# Designing a minibinder for an Hsp20/alpha crystallin protein

The target is an Hsp20/alpha crystallin family protein from Natrialbaceae.

Target sequence: MEDERNTNQSDDASRDTETFSVEVTDQRDDILVGAELPGFDKQHIDVSVSENSVTIEAERGSDAVARTVDLPDPVVPKRVDASYDDGILWVTLGKQT

Starting binder: MTVEAEAVKDGDRYNVTFTIKDGDEEYTVERRMRLLPEGGYYVFLDFDFEAAEAKNEAIKKLLQ

Predicted structure:
Amino acid sequence: MEDERNTNQSDDASRDTETFSVEVTDQRDDILVGAELPGFDKQHIDVSVSENSVTIEAERGSDAVARTVDLPDPVVPKRVDASYDDGILWVTLGKQT
Amino acid sequence: MTVEAEAVKDGDRYNVTFTIKDGDEEYTVERRMRLLPEGGYYVFLDFDFEAAEAKNEAIKKLLQ
Repeated sequence: MEDERNTNQSDDASRDTETFSVEVTDQRDDILVGAELPGFDKQHIDVSVSENSVTIEAERGSDAVARTVDLPDPVVPKRVDASYDDGILWVTLGKQT
Repeated sequence: MTVEAEAVKDGDRYNVTFTIKDGDEEYTVERRMRLLPEGGYYVFLDFDFEAAEAKNEAIKKLLQ
């Protein structure tokens, strides 16, 4: 019996529709989410916030991308600030106190 | 200002029409977007804070 292949879990369940990189930075009072979305118009980028997740969607012509990101701590959804510069979407979320 | 919203499902998204009344002006804005069943706060990068809050209130009523 040879060694079982160390093939980590198969990723087919992670056949994600995400086509863009997302980075989450957990800070003391805020959570910062950065998403690389080059080549989009900001009027075609949608961000929606819940207490425990943020959903980022963007459209470009007939192409559409979407990703829901789980947050490490709960936030107050309306305490959100977002900007889109140089193809990067920055979302700052205020944590619940 | 006041905002009302109507939505027509289009696949897994909605075509949302916001009717905006701002003083004596009335106009519409259409946006194709997903509406989350658990609710939430929607961020509109192309609108100021006051308009974004009014749109969120309209969506909240629409989902009730």

All structures and shifts in binding described here are predictions, not measurements.

## The third strand and the loop that follows

The first mutant carries R32M, and its predicted effect is neutral relative to the starting design, which serves as the reference until a better mutant replaces it. R32, on the binder's third strand, forms a salt bridge with target E59, whereas methionine only grazes target D46. That bridge appears dispensable, and the reference keeps R32.

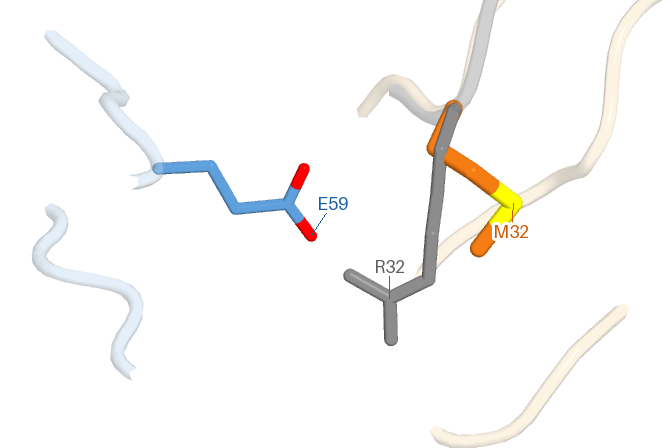
R32M beside target E59, with the old side chain in gray, the new one in orange and the target in blue. Throughout, dashed lines are the polar contacts of just the one model drawn; the description keeps to bonds found in a majority of the models.

With L45V and D46N together, the modelled interface deteriorates. In the reference, binder loop residue L45 rests against target K42, I45, A82, S83 and L89, while binder D46 lies against target Q43. The mutant cannot be placed reliably on the target. Valine may fit this largely nonpolar patch less well, but either change could be responsible.

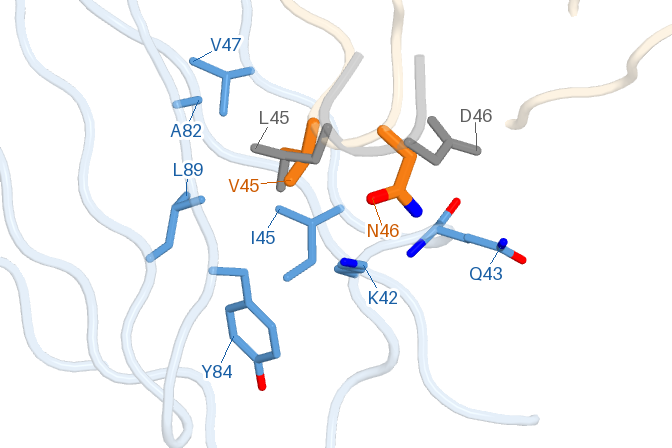
L45V and D46N near target K42, Q43, I45, A82 and L89.

R32H leaves the modelled interface about as good as before. Like methionine, histidine gives up the salt bridge to target E59 and only brushes target D46, again suggesting that this design depends little on the arginine.

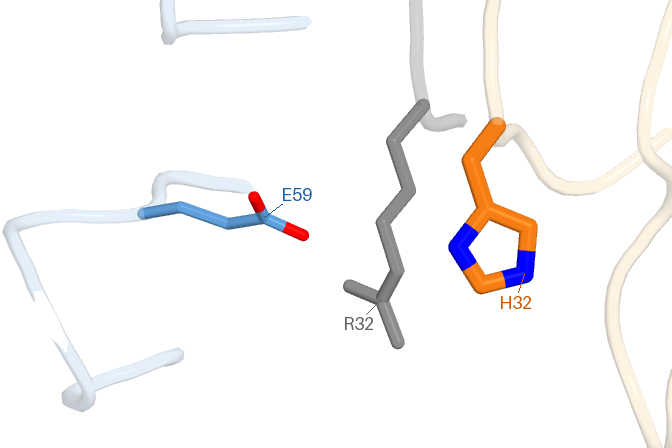
R32H beside target E59.

## The loop along the target's strands

The predicted effect of G40R is positive. Glycine, in the binder's loop, has no side chain and scarcely meets target V49. Arginine lies against target S48 and V49 and forms hydrogen bonds with the S48 backbone and with S48, S53 and T55. Its reach and hydrogen-bond donors plausibly suit this hydroxyl-rich surface. Although binder L36 loses its packing against target S48, this mutant becomes the reference.

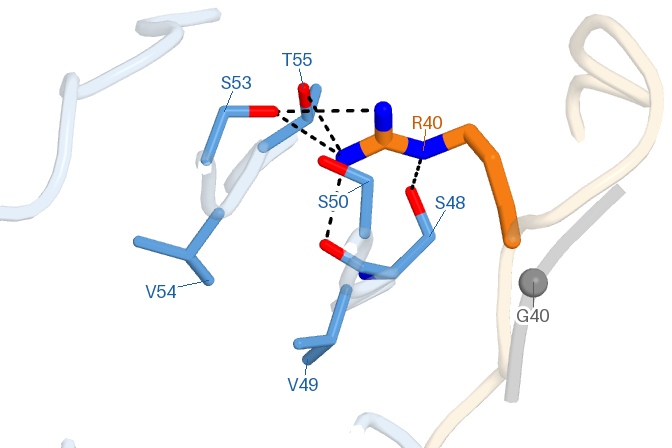
G40R with target S48, V49, S53 and T55.

Next come L45Y and K55M, and the modelled interface improves. Tyrosine keeps the packing against target K42 and A82 and adds a hydrogen bond to the backbone of target I45. Elsewhere, salt bridges form from binder R13 to target D46 and from binder E53 to target K78, while binder R31 loses its hydrogen bonds to the target backbone. Position 55, in the binder's helix, has no lasting target contact either way, so tyrosine is the likelier cause, though it is not isolated. Both changes enter the reference.

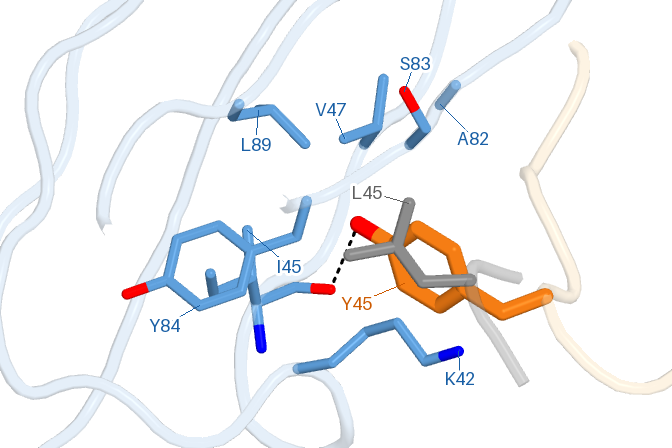
L45Y among target K42, I45, A82 and L89.

## The helix and the second strand

F49P has a neutral predicted effect and is not kept. F49, in the binder's helix, leans on target K78, and proline makes no persistent contact in its place. The aromatic contact seems to contribute little.

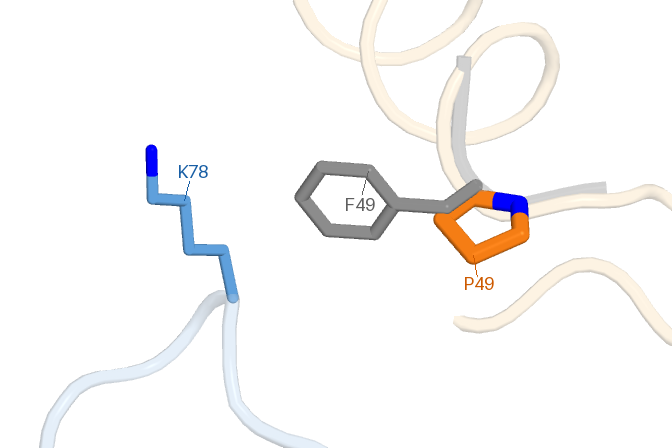
F49P beside target K78.

The modelled interface improves with R13K. From the binder's second strand, arginine forms salt bridges with target D46 and E59 and also packs against E59. Lysine pairs with target E57 and E59 instead. Since the charge is unchanged, the gain may reflect how lysine's smaller charged group sits among these acidic residues. K13 is carried forward.

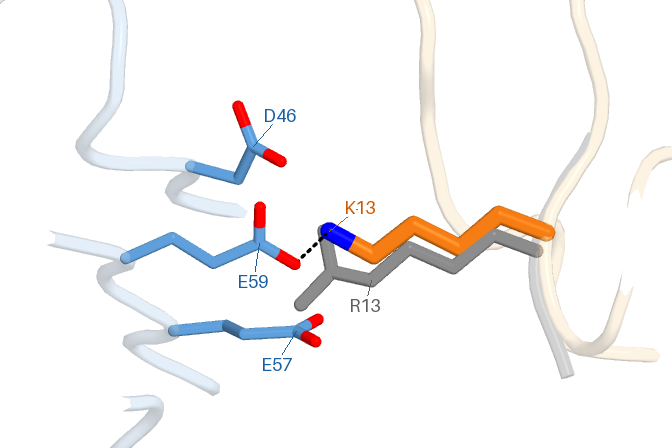
R13K facing target D46, E57 and E59.

## The loop's side chains and their neighbours

Combining R40L with D46N has a strongly negative predicted effect. Leucine touches target S48 and S50 but cannot supply arginine's side-chain hydrogen bonds, and binder Y45 loses the packing against target L89 that it has in the current reference. Binder residue 46 only skims target K42 and Q43, before and after. The lost hydrogen bonds are a tempting explanation, but the lost negative charge may matter too.

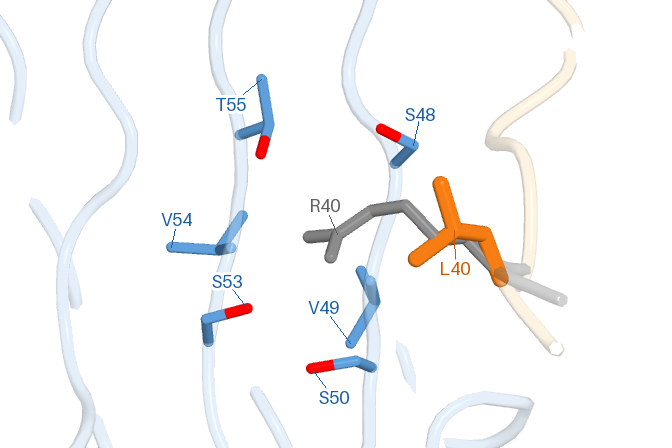
R40L with target S48, S50, S53 and T55.

For D46L alone, the predicted effect is negative. The binder's aspartate makes only marginal contact with target K42 and Q43, and leucine just reaches Q43, so the contacts explain little. One possibility is that a short acidic side chain is favored near the positive charge of target K42.

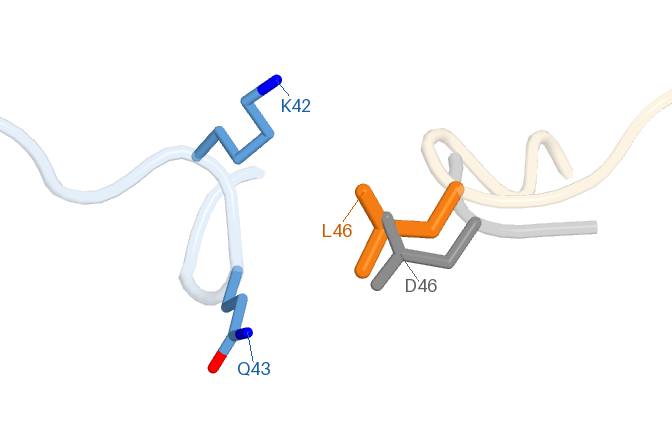
Binder change D46L near target K42 and Q43.

When R32K accompanies Y45G, the modelled interface deteriorates sharply. Binder Y45 lies against target K42, A82 and L89 and hydrogen-bonds to the target I45 backbone, whereas binder R32 hardly reaches target D46. No dependable arrangement emerges for the mutant. Earlier changes at 32 are tolerated, which points toward glycine, a residue that both removes the side chain and loosens the loop.

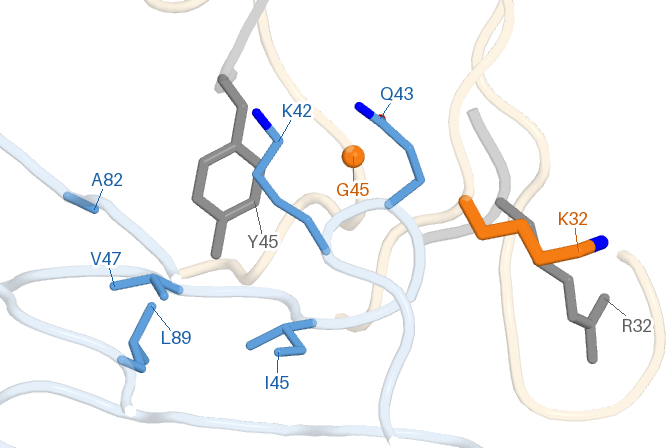
Y45G and R32K, with the mutant laid onto the earlier design's pose, near target K42, I45, A82 and L89.

Y45T gives a negative predicted effect. Threonine keeps the contact with target A82 but loses those with K42 and L89, along with the hydrogen bond to target I45. This single change shows that binder position 45 matters in its own right, perhaps because a short, branched, polar side chain covers the patch poorly.

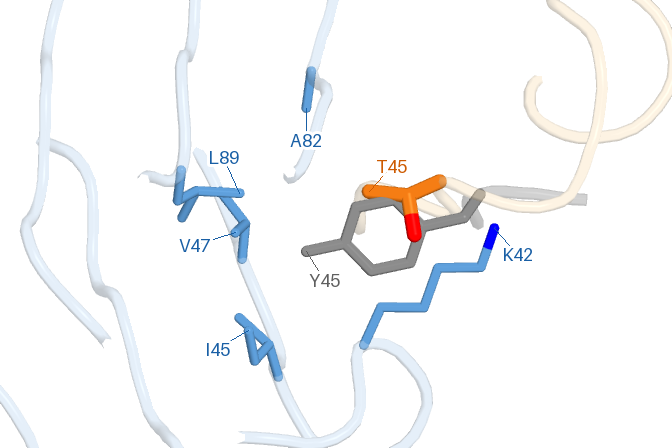
Y45T among target K42, I45, A82 and L89.

The pair R34N and E53F is neutral in predicted effect. In the binder's loop, asparagine replaces a salt bridge to target E57 with a hydrogen bond and packing. In the helix, phenylalanine replaces a salt bridge to target K78 with packing. Binder Y45 also slips away from target L89. The new contacts may roughly compensate for the old, and neither change is adopted.

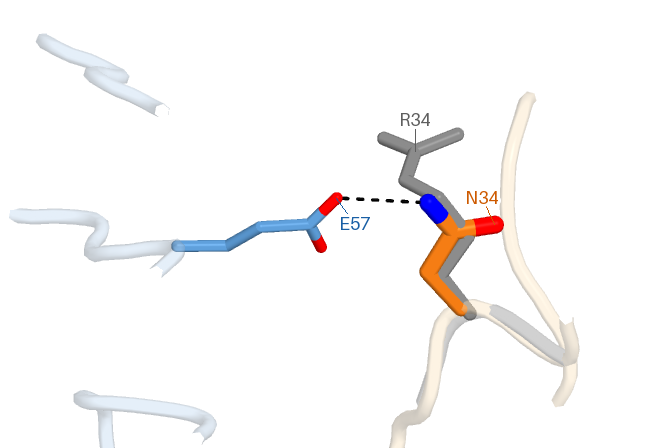
R34N beside target E57.

R40H with Y41R makes the modelled interface deteriorate markedly. Histidine touches target S50 but lacks the hydrogen bonds of binder R40. Arginine at 41 preserves tyrosine's backbone pairing with target V49 and its packing against target P77, K78 and V80, yet brings positive charge close to K78. Either change could do the damage. New contacts from binder R32 to target E59 and from binder V43 to target A82 do not make up for it.

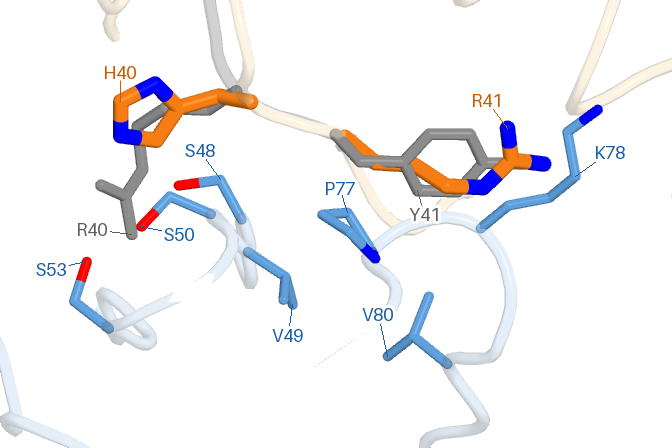
Y41R and R40H with target S48, V49, S50, P77, K78 and V80.

A mutant bearing K13R and A51L has a negative predicted effect. Arginine returns to target D46 and E59, giving up lysine's bridge to target E57, while binder helix position 51 has no stable target contact in either form. This agrees with the earlier preference for lysine, although leucine could also affect the binder's fold.

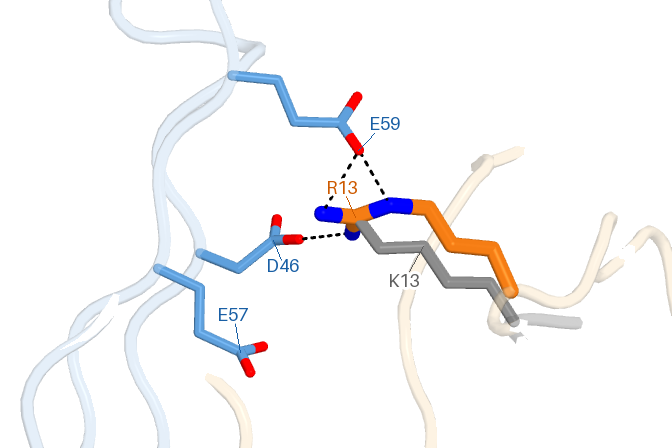
K13R facing target D46, E57 and E59.

## The loop from target S50 to Y84

For R40M plus Y41E, the predicted effect is strongly negative. In the reference, these binder residues span the target from S48 and T55 to P77 and V80, but the mutant's placement is too uncertain to assign contacts. Methionine cannot reproduce arginine's hydrogen bonds, and glutamate lacks tyrosine's broad ring, so both may contribute.

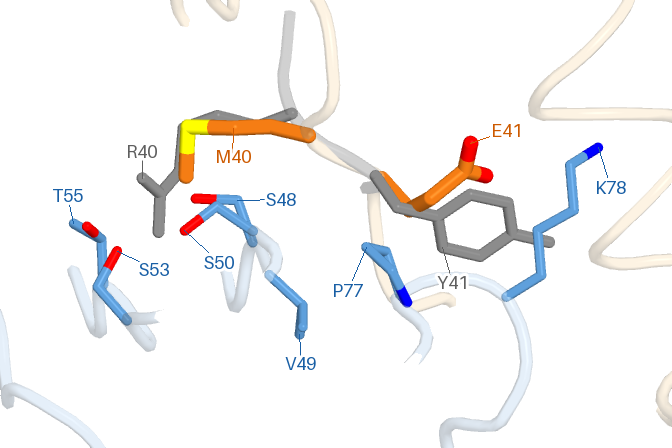
R40M and Y41E with target S48, V49, T55, P77 and K78.

With R40F and Y45P, the modelled interface improves greatly. Phenylalanine rests on target S50, giving up arginine's hydrogen bonds. Proline sits against target A82, S83 and L89, without tyrosine's contacts to target K42 and I45. Binder E30 now meets target Q43, and binder R31 meets target K42 and Q43. Meanwhile, binder K13 and E53 lose their bridges to target E59 and K78, respectively, and binder Y42 leaves target S48.

Such widespread shifts suggest that the binder settles differently, perhaps because proline restricts the loop to a shape that fits. Neither change is tested alone, so the credit is shared, and both enter the reference. Evidently, a design can do well without arginine at 40 or a bulky residue at 45.

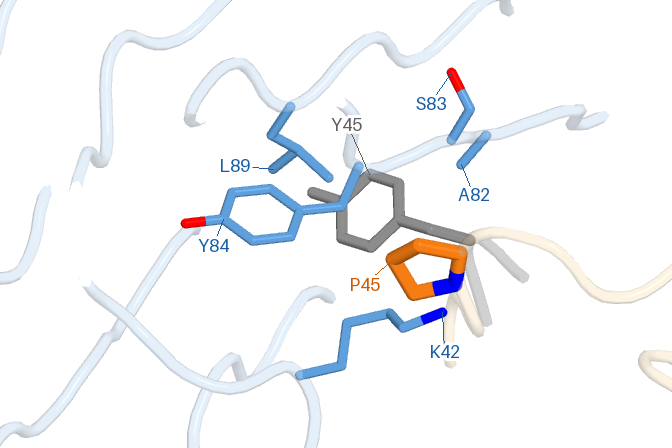
Y45P, with the old binder laid onto the new pose, near target K42, A82, S83, Y84 and L89.

F40K and Y42E together have a strongly negative predicted effect. Binder F40 contacts target S50, while binder Y42 has only a glancing contact with target V47. The mutant finds no convincing position on the target. Replacing both rings with charged side chains may cost packing or disturb the loop, but the sparse reference contacts do not settle which.

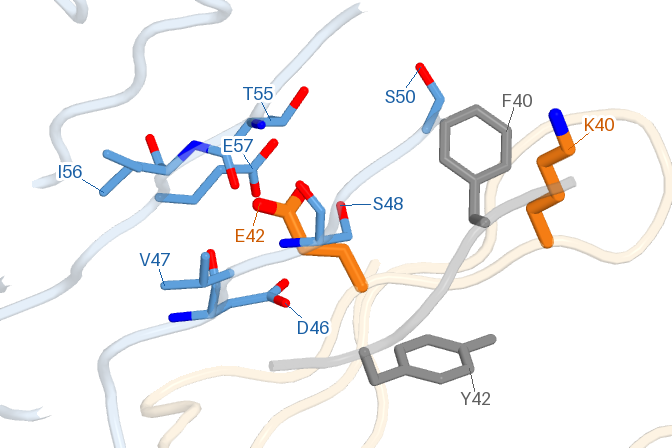
F40K and Y42E, with the mutant laid onto the earlier design's pose, near target V47, S48 and S50.

Under L36F and D46E, the modelled interface deteriorates severely. In this reference, binder D46 forms a salt bridge with target K42, pairs backbone to backbone with A82, rests against S83 and hydrogen-bonds to the Y84 backbone. Glutamate holds none of these contacts despite having the same charge, so its extra length may be a poor fit. Binder F36 gains packing against target S48 and T55 and could itself shift the binder. Binder F40 also gains packing, but K13 trades target D46 and E57 for E59, and binder E30 leaves target Q43.

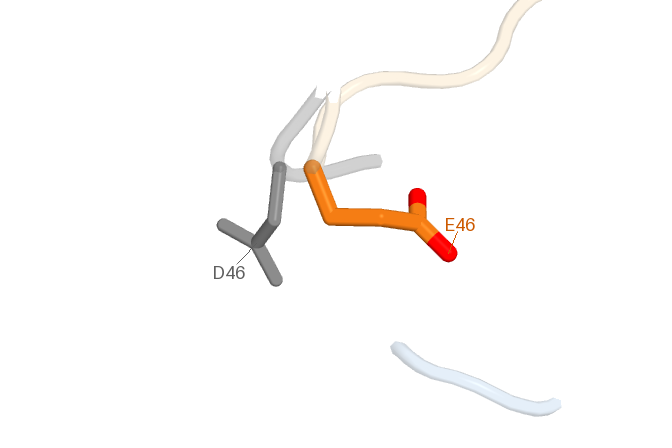
Binder change D46E, with the old binder laid onto the new pose and no target residue close enough to be drawn.

The predicted effect of F40Y is neutral. Both rings lie against target S50, and the added hydroxyl brings no evident advantage, so the reference retains F40.

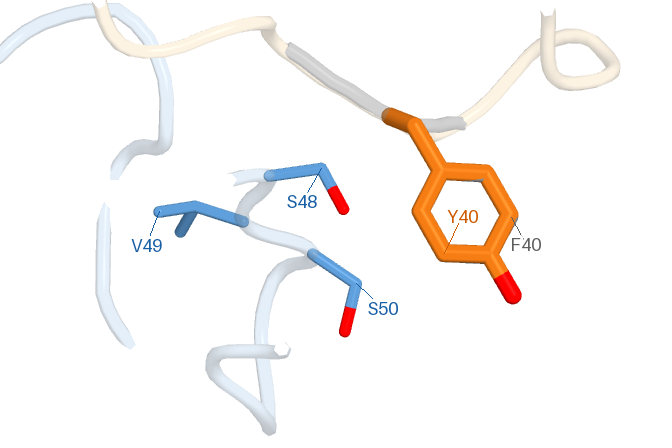
F40Y beside target S48, V49 and S50.

## The interface as a whole

The best design is the mutant that introduces R40F and Y45P. Relative to the start it carries R13K, G40F, L45P and K55M, and its modelled interface is greatly improved and confidently placed.

Final binder: MTVEAEAVKDGDKYNVTFTIKDGDEEYTVERRMRLLPEGFYYVFPDFDFEAAEAMNEAIKKLLQ

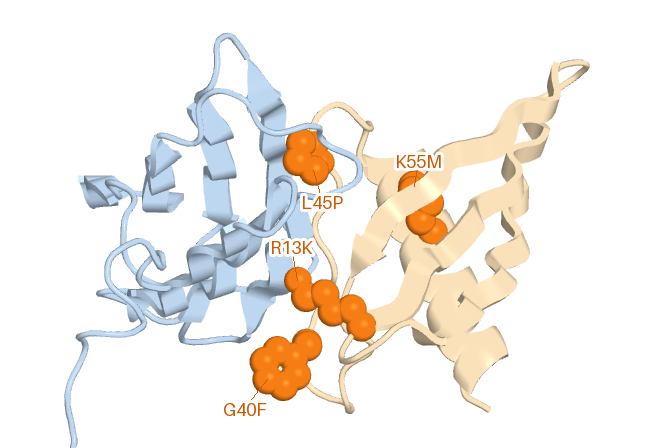
The whole final complex, with the target in pale blue, the binder in pale orange and side chains that differ from the start as orange spheres.

The predictions favor a binder loop that pairs its backbone with the target's strands: binder Y41 with target V49, binder V43 with target V47, and binder D46 with target A82. Aromatic and nonpolar side chains accompany this pairing, with binder Y41 covering target P77, K78 and V80, and binder V43 covering target V47, V49 and V80. Position 43 is never varied, so its role rests on contacts alone.

The favored combination in this loop is phenylalanine or tyrosine at 40, over target S50, and proline at 45, against target A82, S83 and L89, followed by aspartate at 46. Toward the target's acidic D46, E57 and E59, the best design presents positive side chains, with lysine preferred to arginine at binder position 13. The salt bridges from binder R32 and R34 appear replaceable in the earlier designs where they are tested.

The predictions argue against threonine at binder position 45 and leucine at 46. On the weaker evidence of paired changes, they also discourage valine or glycine at 45, asparagine or glutamate at 46, leucine, histidine, methionine or lysine at 40, and charged replacements for the binder's Y41 and Y42.